# Side-chain swaps in a minibinder against stage III sporulation protein AG

The target was stage III sporulation protein AG from Blautia, possibly a single domain of it.

Target sequence: MQSPETEGSGEKQQLERELEELLRQVEGIGEIRVMLTLEEENNSIYASESGGTKVAGVLIAAQGADDLTVVQNIQEAVQALFQVEAHKIKVMKMK

Starting binder: NLIKKIEEKEVRKNAKKAFRILKKNAKDEKKFKKLFLKKAVKVAKMNFPHASKYEKIVEEVMAEN

Computed backbone of the complex, before any changes:
């Protein structure tokens, strides 16, 4: 029987859960769900020479996401941490 | 090599910015730092695979900020 975890898929889910756990430590955040979009990147001058996978986008659904300060802090931190452009980061209100 | 040094500088820069932003509103500073170290290192390895000393870099960032 093959491993239940495919490479990349299982690692993506683990990254998502770990980011959720981290962001729950921020005041103003209640329940949170993180979804990552991974992208294969080649021919980078300083990154991904291994033909590796990069985070191309981040979707966050969070309780507290209608607080502008909370949203801005999450976006800036994720942008810095993941090296993802601001327009590739979406923070949505979780009902 | 040169890519390694560049990527290590990027790891430090990115961790510093993210840590400073998130720490300001951290509920439990000790728990936050533990989780931040784990997550920042994992993401840095993914984004900057040619760097090294990820844990040391992030730990230094957290100690300095």
């Amino acid at each position: 029987m093959q491993s239940p975890e495919t490479e990349g898929s299982g690692e993506k889910q683990q990254l998502e859960r770990e980011l959720e756990e981290l962001l729950r430590q921020v005041e103003g955040i209640g329940e949170i769900r993180v979804m990552l979009t991974l992208e294969e990147e080649n021919n980078s001058i300083y990154a991904s020479e291994s033909g590796g996978t990069k985070v191309a986008g981040v979707l966050i659904a969070a309780q507290g996401a209608d607080d502008l300060t909370v949203v801005q802090n999450i976006q800036e931190a994720v942008q810095a941490l993941f090296q993802v452009e601001a327009h590739k980061i979406k923070v949505m209100k979780m009902k | 090599n040169l890519i390694k040094k560049i990527e290590e500088k990027e790891v430090r820069k990115n961790a510093k910015k993210a840590f400073r932003i998130l720490k300001k509103n951290a509920k439990d500073e000790k728990k936050f730092k533990k989780l931040f170290l784990k997550k920042a290192v994992k993401v840095a390895k993914m984004n900057f695979p040619h760097a090294s000393k990820y844990e040391k870099i992030v730990e230094e960032v957290m100690a300095e900020n």

All structures and binding outcomes here were predicted by computer, and none was measured in an experiment.

## Helix 2 and the loop between the helices

The first mutant, Leu35Ala, shortened a side chain in the binder's helix 2 that lay against target Glu21, Leu22 and Gln25. It scored level with the starting design, which was kept. Alanine still reached target Leu22, suggesting that the other contacts of the longer side chain mattered little.

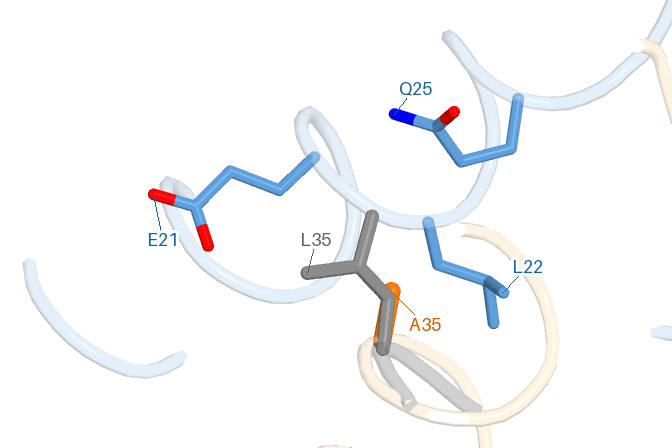
Leu35Ala beside target Glu21, Leu22 and Gln25, with the old side chain gray, the new one orange and target residues blue. These views use one predicted model apiece and draw its polar contacts as dashes; the discussion ignores those that don't recur across predictions.

Ala26Asp altered a residue in the binder's interhelix loop that only grazed target Gln25. The swap was predicted to weaken binding greatly, and the mutant could not be placed reliably on the target. So faint an original contact does not explain the loss. The charged aspartate may have been hard to accommodate, or may have distorted the loop.

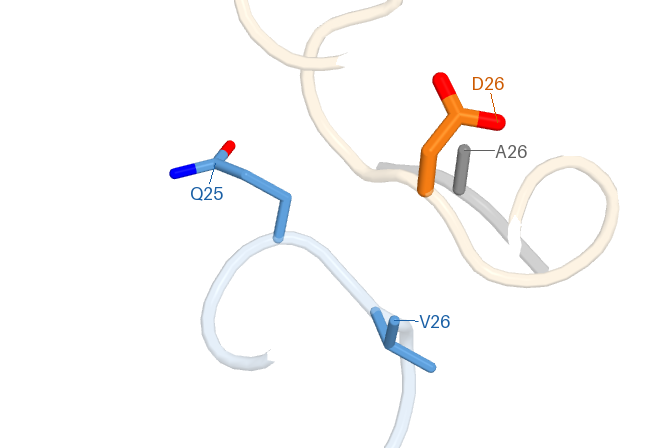
Ala26Asp with target Gln25 and Val26.

Val41Thr/Val43Ala changed two positions in helix 2. Val41 had no consistent contact with the target, while Val43 rested on target Phe82. This mutant was predicted to bind better and became the best design so far, so both swaps were carried forward.

Thr41 stayed clear of the target, and Ala43 still met target Phe82. Binder Phe36 gained a contact with target Leu81, and binder Asn47 moved its hydrogen bond from the backbone of target Phe82 to that of Leu81. A smaller residue at 43 may have let the helix settle more snugly, although neither swap was tested alone.

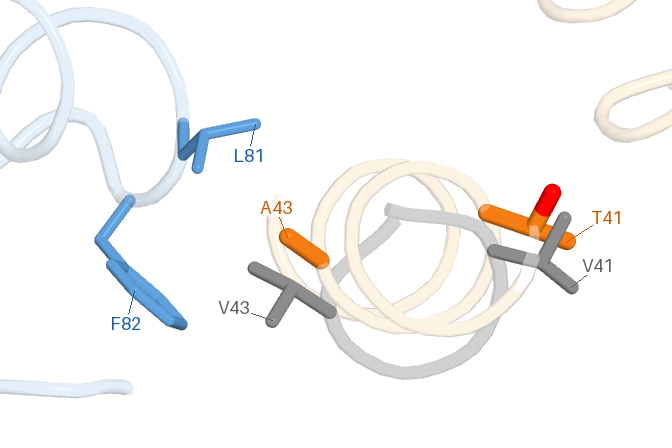
Val41Thr/Val43Ala with target Leu81 and Phe82.

Lys31Thr/Ala43Val replaced a binder lysine lying on target Gln25 and restored valine at the position facing target Phe82. It scored below the best design so far. Thr31 kept the Gln25 contact, and Val43 touched both Leu81 and Phe82 of the target, but binder Lys39 lost its contact with Phe82. This was consistent with a preference for alanine at 43, though the threonine could also have been responsible.

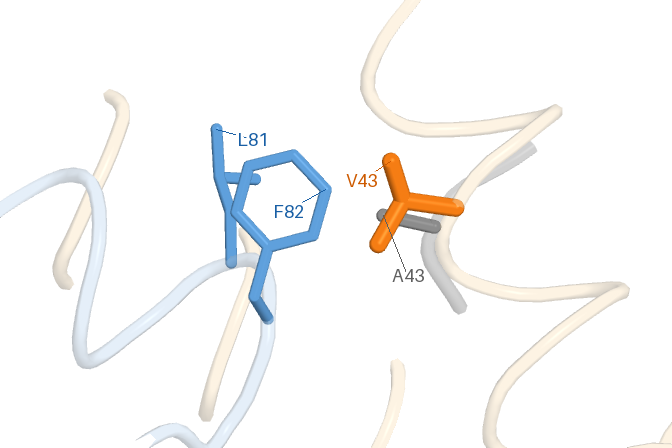
Ala43Val with target Leu81 and Phe82.

Phe32Trp enlarged a binder aromatic ring seated against target Leu22 and Gln25. Predicted binding was much weaker. Tryptophan touched the same residues, while farther along the helix binder Lys39 again came away from target Phe82. The larger ring may have shifted helix 2, but these modest changes did not fully account for the drop.

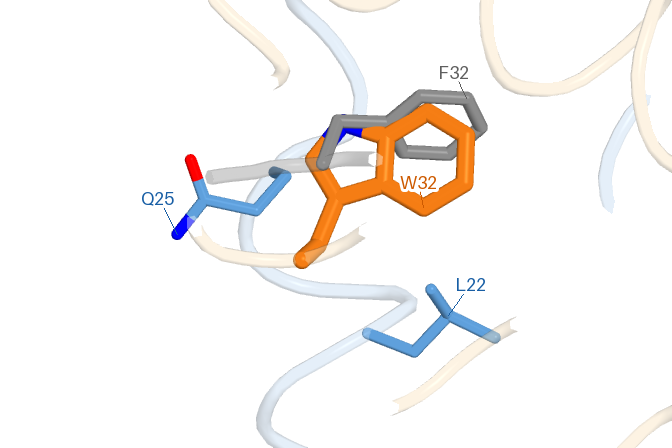
Phe32Trp with target Leu22 and Gln25.

## The loops and the surface around target Leu22

Lys53His changed a binder loop residue beyond helix 2 that made no lasting contact with the target. Predicted binding was essentially unchanged, and the swap was not kept. Histidine also stayed out of the interface, which probably explains why the position tolerated it.

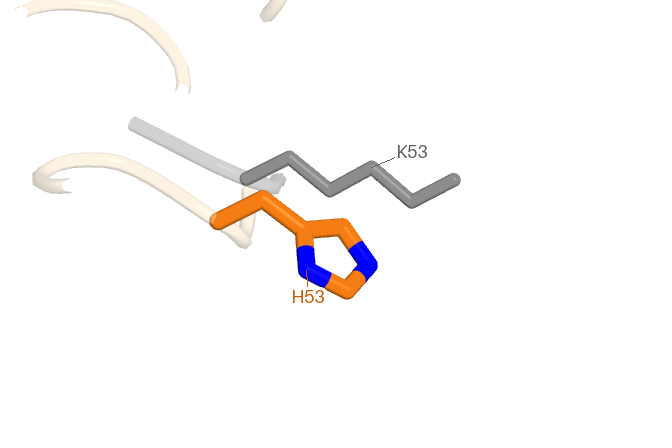
Lys53His, with no target residue close enough to be drawn.

Phe36Val/Asn47Ile altered two interface residues in helix 2. Phe36 spanned target Leu22 and Leu81, while Asn47 hydrogen-bonded to the backbone of target Leu81 and lay against Phe82 and Gln83. The mutant scored far below the best design so far and had no dependable bound arrangement. Valine has less reach than phenylalanine, and isoleucine cannot form a side-chain hydrogen bond, but this mutant could not separate the two effects.

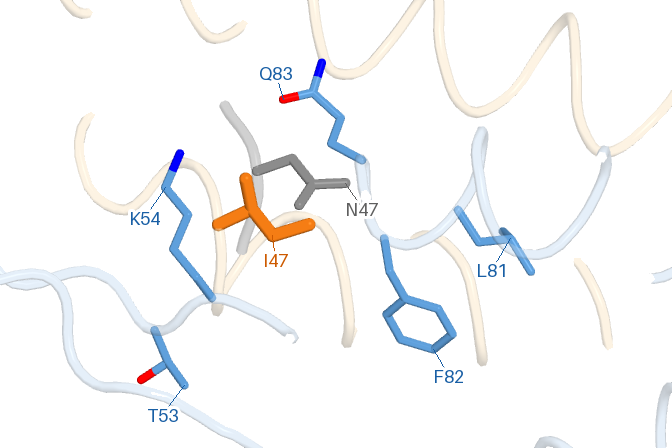
Asn47Ile with target Thr53, Lys54, Leu81, Phe82 and Gln83.

At the end of the binder's helix 1, Asn25Arg replaced a residue whose backbone hydrogen-bonded to the backbone of target Glu27. The mutant was predicted to bind about equally well and was set aside. Arginine kept that bond and added a contact with target Val26. Because the bond used only main-chain atoms, it probably depended little on the side chain.

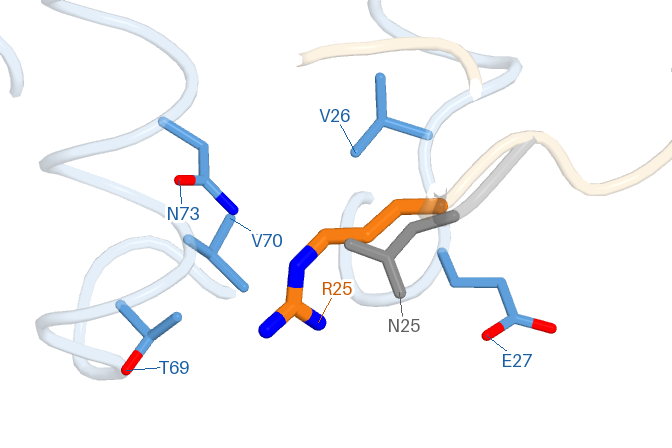
Asn25Arg with target Val26, Glu27 and Asn73.

Phe36Ile changed only the binder ring that bridged target Leu22 and Leu81. It was predicted to bind far more weakly, and no trustworthy complex emerged. Hydrophobicity alone was evidently insufficient here. The shorter, branched isoleucine probably could not fill the space between the target leucines as the flat ring had.

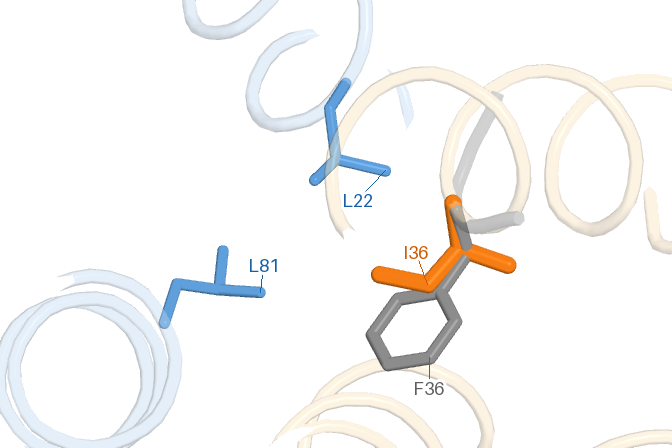
Phe36Ile with target Leu22 and Leu81.

Asp28Ala/Phe36Arg combined another swap of that ring with one at a binder loop residue that brushed target Gln25. This mutant also scored far lower, with its position on the target unresolved. Arginine would bring a charge into a nonpolar site, a likely source of the loss, though the effect of Asp28Ala remained unknown. Every mutant lacking Phe36 had now lost its well-defined binding mode.

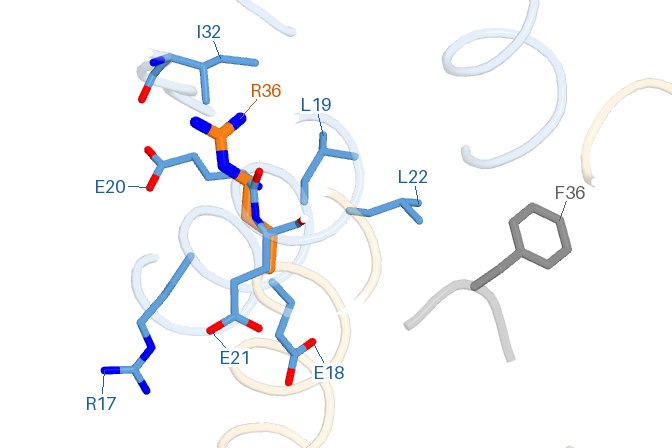
Phe36Arg, laid onto the earlier design's pose, with target Glu18, Leu19, Glu21 and Leu22.

In helix 1, Leu22His replaced the binder's own Leu22, which sat against target Ala77. The swap was predicted to weaken binding severely and left the placement of the binder uncertain. The target's methyl group offers no hydrogen-bonding partner for histidine, so burying a polar ring there was probably costly.

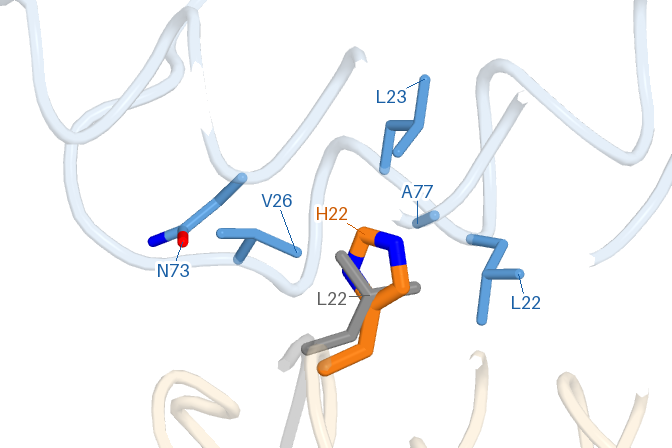
Binder Leu22His with target Leu22, Leu23, Val26, Asn73 and Ala77.

## The end of helix 2 and its partners

Asn25Thr/Asn47Phe changed the binder asparagines that hydrogen-bonded to the backbones of target Glu27 and Leu81, respectively. It was predicted to bind worse than the best design so far.

Thr25 preserved the main-chain bond. Phe47 lost the bond to Leu81 and lay against target Phe82 and the strand formed by Thr53, Lys54 and Val55. Binder Lys39 left target Leu15, Leu19 and Phe82 and formed a salt bridge with Glu21. The bulky ring may have displaced helix 2, although a contribution from Thr25 could not be excluded.

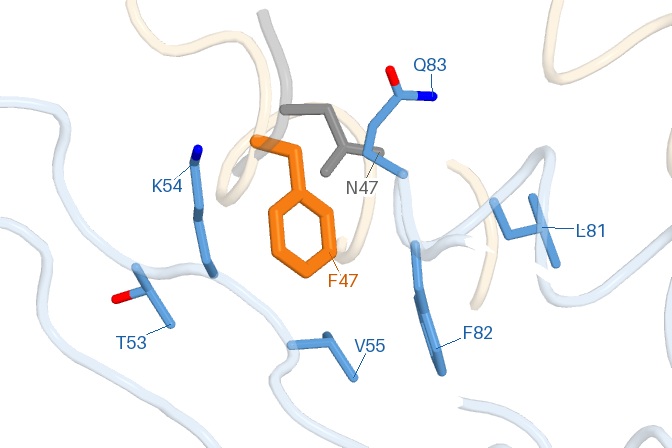
Asn47Phe with target Thr53, Lys54, Val55, Leu81, Phe82 and Gln83.

Ala18Val/Asn47Gly enlarged a helix 1 residue facing target Ala77 and Leu81 and removed the binder side chain bonded to the Leu81 backbone. The pair scored about the same as the best design so far and was not adopted. Val18 added a contact with target Ala80, Gly47 only skimmed target Gln83, and binder Phe36 lost contact with both target leucines. The Asn47 hydrogen bond appeared dispensable, unless the valine had compensated for it.

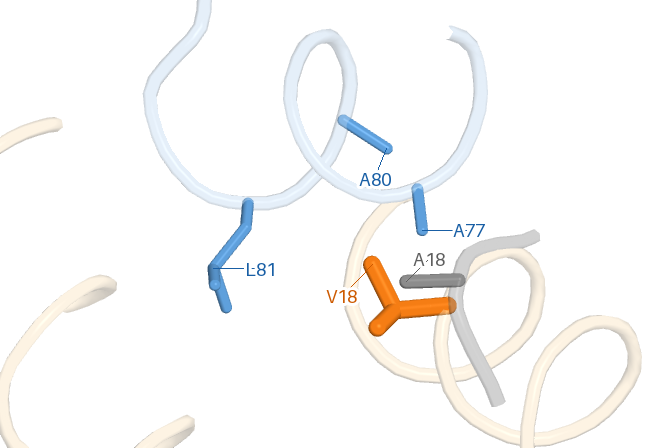
Ala18Val with target Ala77, Ala80 and Leu81.

## Helix 2 along target Leu15 to Leu22

Lys39Leu replaced a binder lysine that hydrogen-bonded to the backbone of target Leu15 and lay among Glu18, Leu19, Leu22 and Phe82. This swap was predicted to strengthen binding greatly. It was carried forward with Thr41 and Ala43 as the new best design so far.

Leucine gave up the hydrogen bond but kept the other contacts. The site was mostly nonpolar, so lysine had probably paid a penalty for holding its charged tip away from water. Leucine could cover the same surface without that cost, and it also suits a helix well.

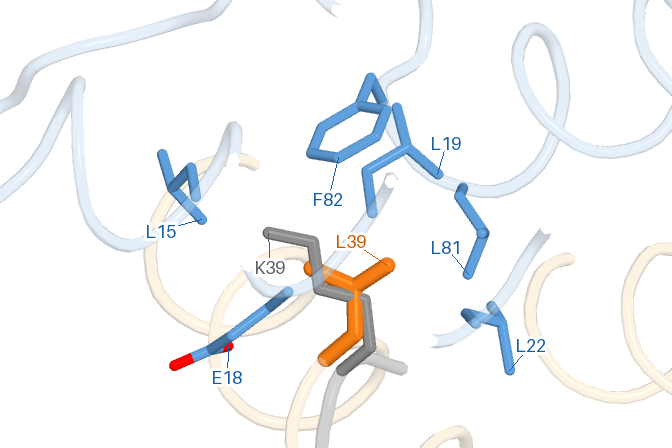
Lys39Leu with target Leu15, Glu18, Leu19, Leu22, Leu81 and Phe82.

One turn farther along the binder helix, Lys42Arg changed a residue that touched target Leu15 and formed a salt bridge with Glu18. It made no appreciable difference to predicted binding, so lysine stayed. Arginine kept both interactions and reached target Gln14, while binder Lys38 lost its own salt bridge to Glu18. Either positive side chain seemed adequate at 42.

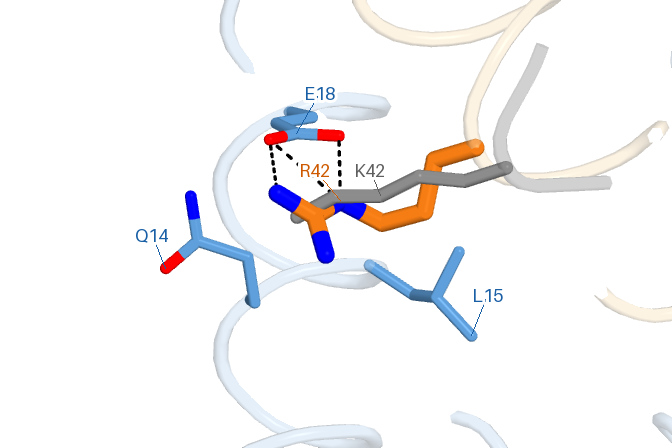
Lys42Arg with target Gln14, Leu15 and Glu18.

## Around target Leu81 and Gln83

Asn47Ala removed the binder amide that bonded to the backbone of target Leu81 and lay beside Phe82 and Gln83. The mutant scored on a par with the best design so far and was not retained. Alanine touched only target Gln83, while binder Ala43 gained a contact with Leu81. As a single swap, it gave clearer evidence that the hydrogen bond contributed little.

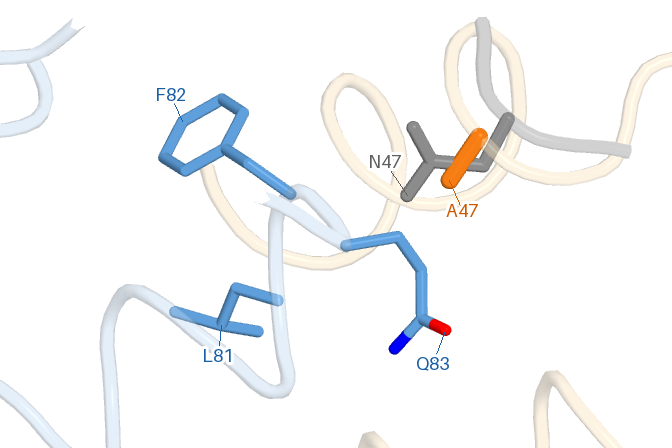
Asn47Ala with target Leu81, Phe82 and Gln83.

Ala18Phe put a large ring at the small binder position facing target Ala77 and Leu81. The mutant was predicted to bind more weakly. The ring kept those contacts and reached target Leu22, but binder Phe36 lost both target leucines and binder Phe32 lost target Gln25. Phe18 probably crowded the space that helix 2 had occupied.

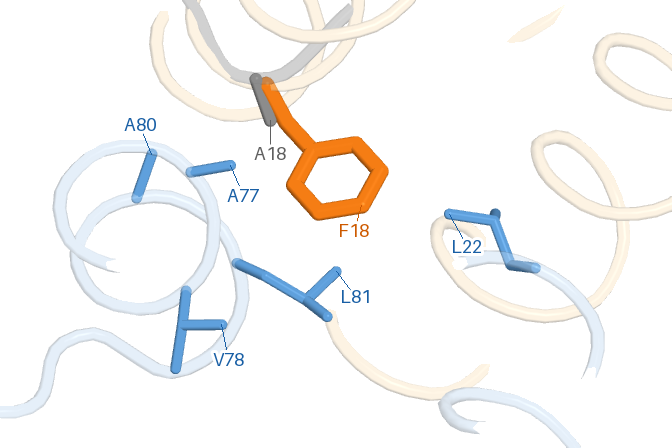
Ala18Phe with target Leu22, Ala77, Val78, Ala80 and Leu81.

Ala18Val, this time alone, made a smaller addition at the same site against target Ala77 and Leu81. Predicted binding held steady, and alanine was kept. Valine again reached target Ala80. Binder Leu39 and Ala43 gained target Leu81, while binder Phe36 lost it and Leu39 lost target Phe82. The site seemed to have room for valine, which traded contacts without a net benefit.

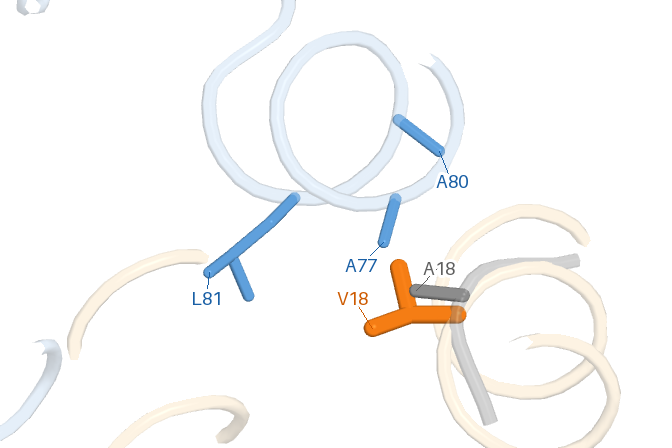
Ala18Val with target Ala77, Ala80 and Leu81.

Asn47Gln lengthened the binder side chain that bonded to the backbone of target Leu81 and touched Phe82 and Gln83. It was predicted to bind neither better nor worse and was not taken forward. Glutamine kept the hydrogen bond and the Phe82 contact, and binder Glu10 formed a hydrogen bond with target Gln83. Binder Phe36 and Leu39 lost target Leu81 and Phe82, respectively. The position again appeared tolerant of small or polar residues.

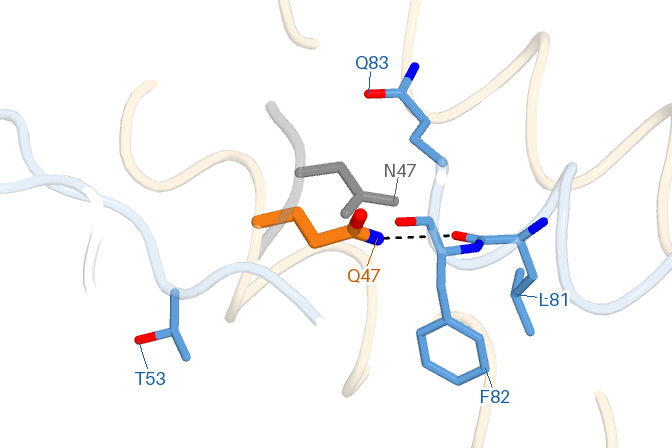
Asn47Gln with target Thr53, Leu81, Phe82 and Gln83.

## The overall interface

The best design overall carried Lys39Leu/Val41Thr/Val43Ala. It was predicted to bind far more tightly than the starting design, and its interface was modelled with confidence.

Final binder: NLIKKIEEKEVRKNAKKAFRILKKNAKDEKKFKKLFLKLATKAAKMNFPHASKYEKIVEEVMAEN

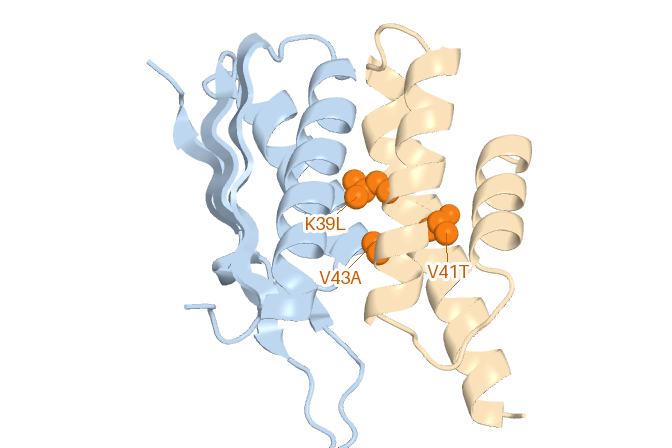
The final complex, with the target pale blue, the binder pale orange and side chains that differ from the start shown as orange spheres.

The predictions favored a closely fitted nonpolar core over target Leu19, Leu22, Ala77, Leu81 and Phe82. On the binder, this meant phenylalanine at 32 and 36, leucine at 22 and 39, and a small residue, alanine or valine, at 18. Alanine at 43 was also favored, though only as part of paired swaps.

Polar contacts bordered this core. Binder Lys38 and Lys42 formed salt bridges with target Glu18, and arginine served equally well at 42. Binder Asn25 and Lys27 hydrogen-bonded to the target backbone between Arg24 and Ile29. Binder position 47 accepted alanine or glutamine in place of asparagine, and positions 25, 35 and 53 each tolerated a single swap.

The predictions disfavored charged or polar side chains in the core, aspartate at binder position 26, and extra aromatic bulk at 18, 32 and possibly 47. Every tested replacement of binder Phe36 was also disfavored. Added contacts alone did not improve predicted binding, and the largest gain came from giving up a hydrogen bond to match a nonpolar site with a nonpolar side chain.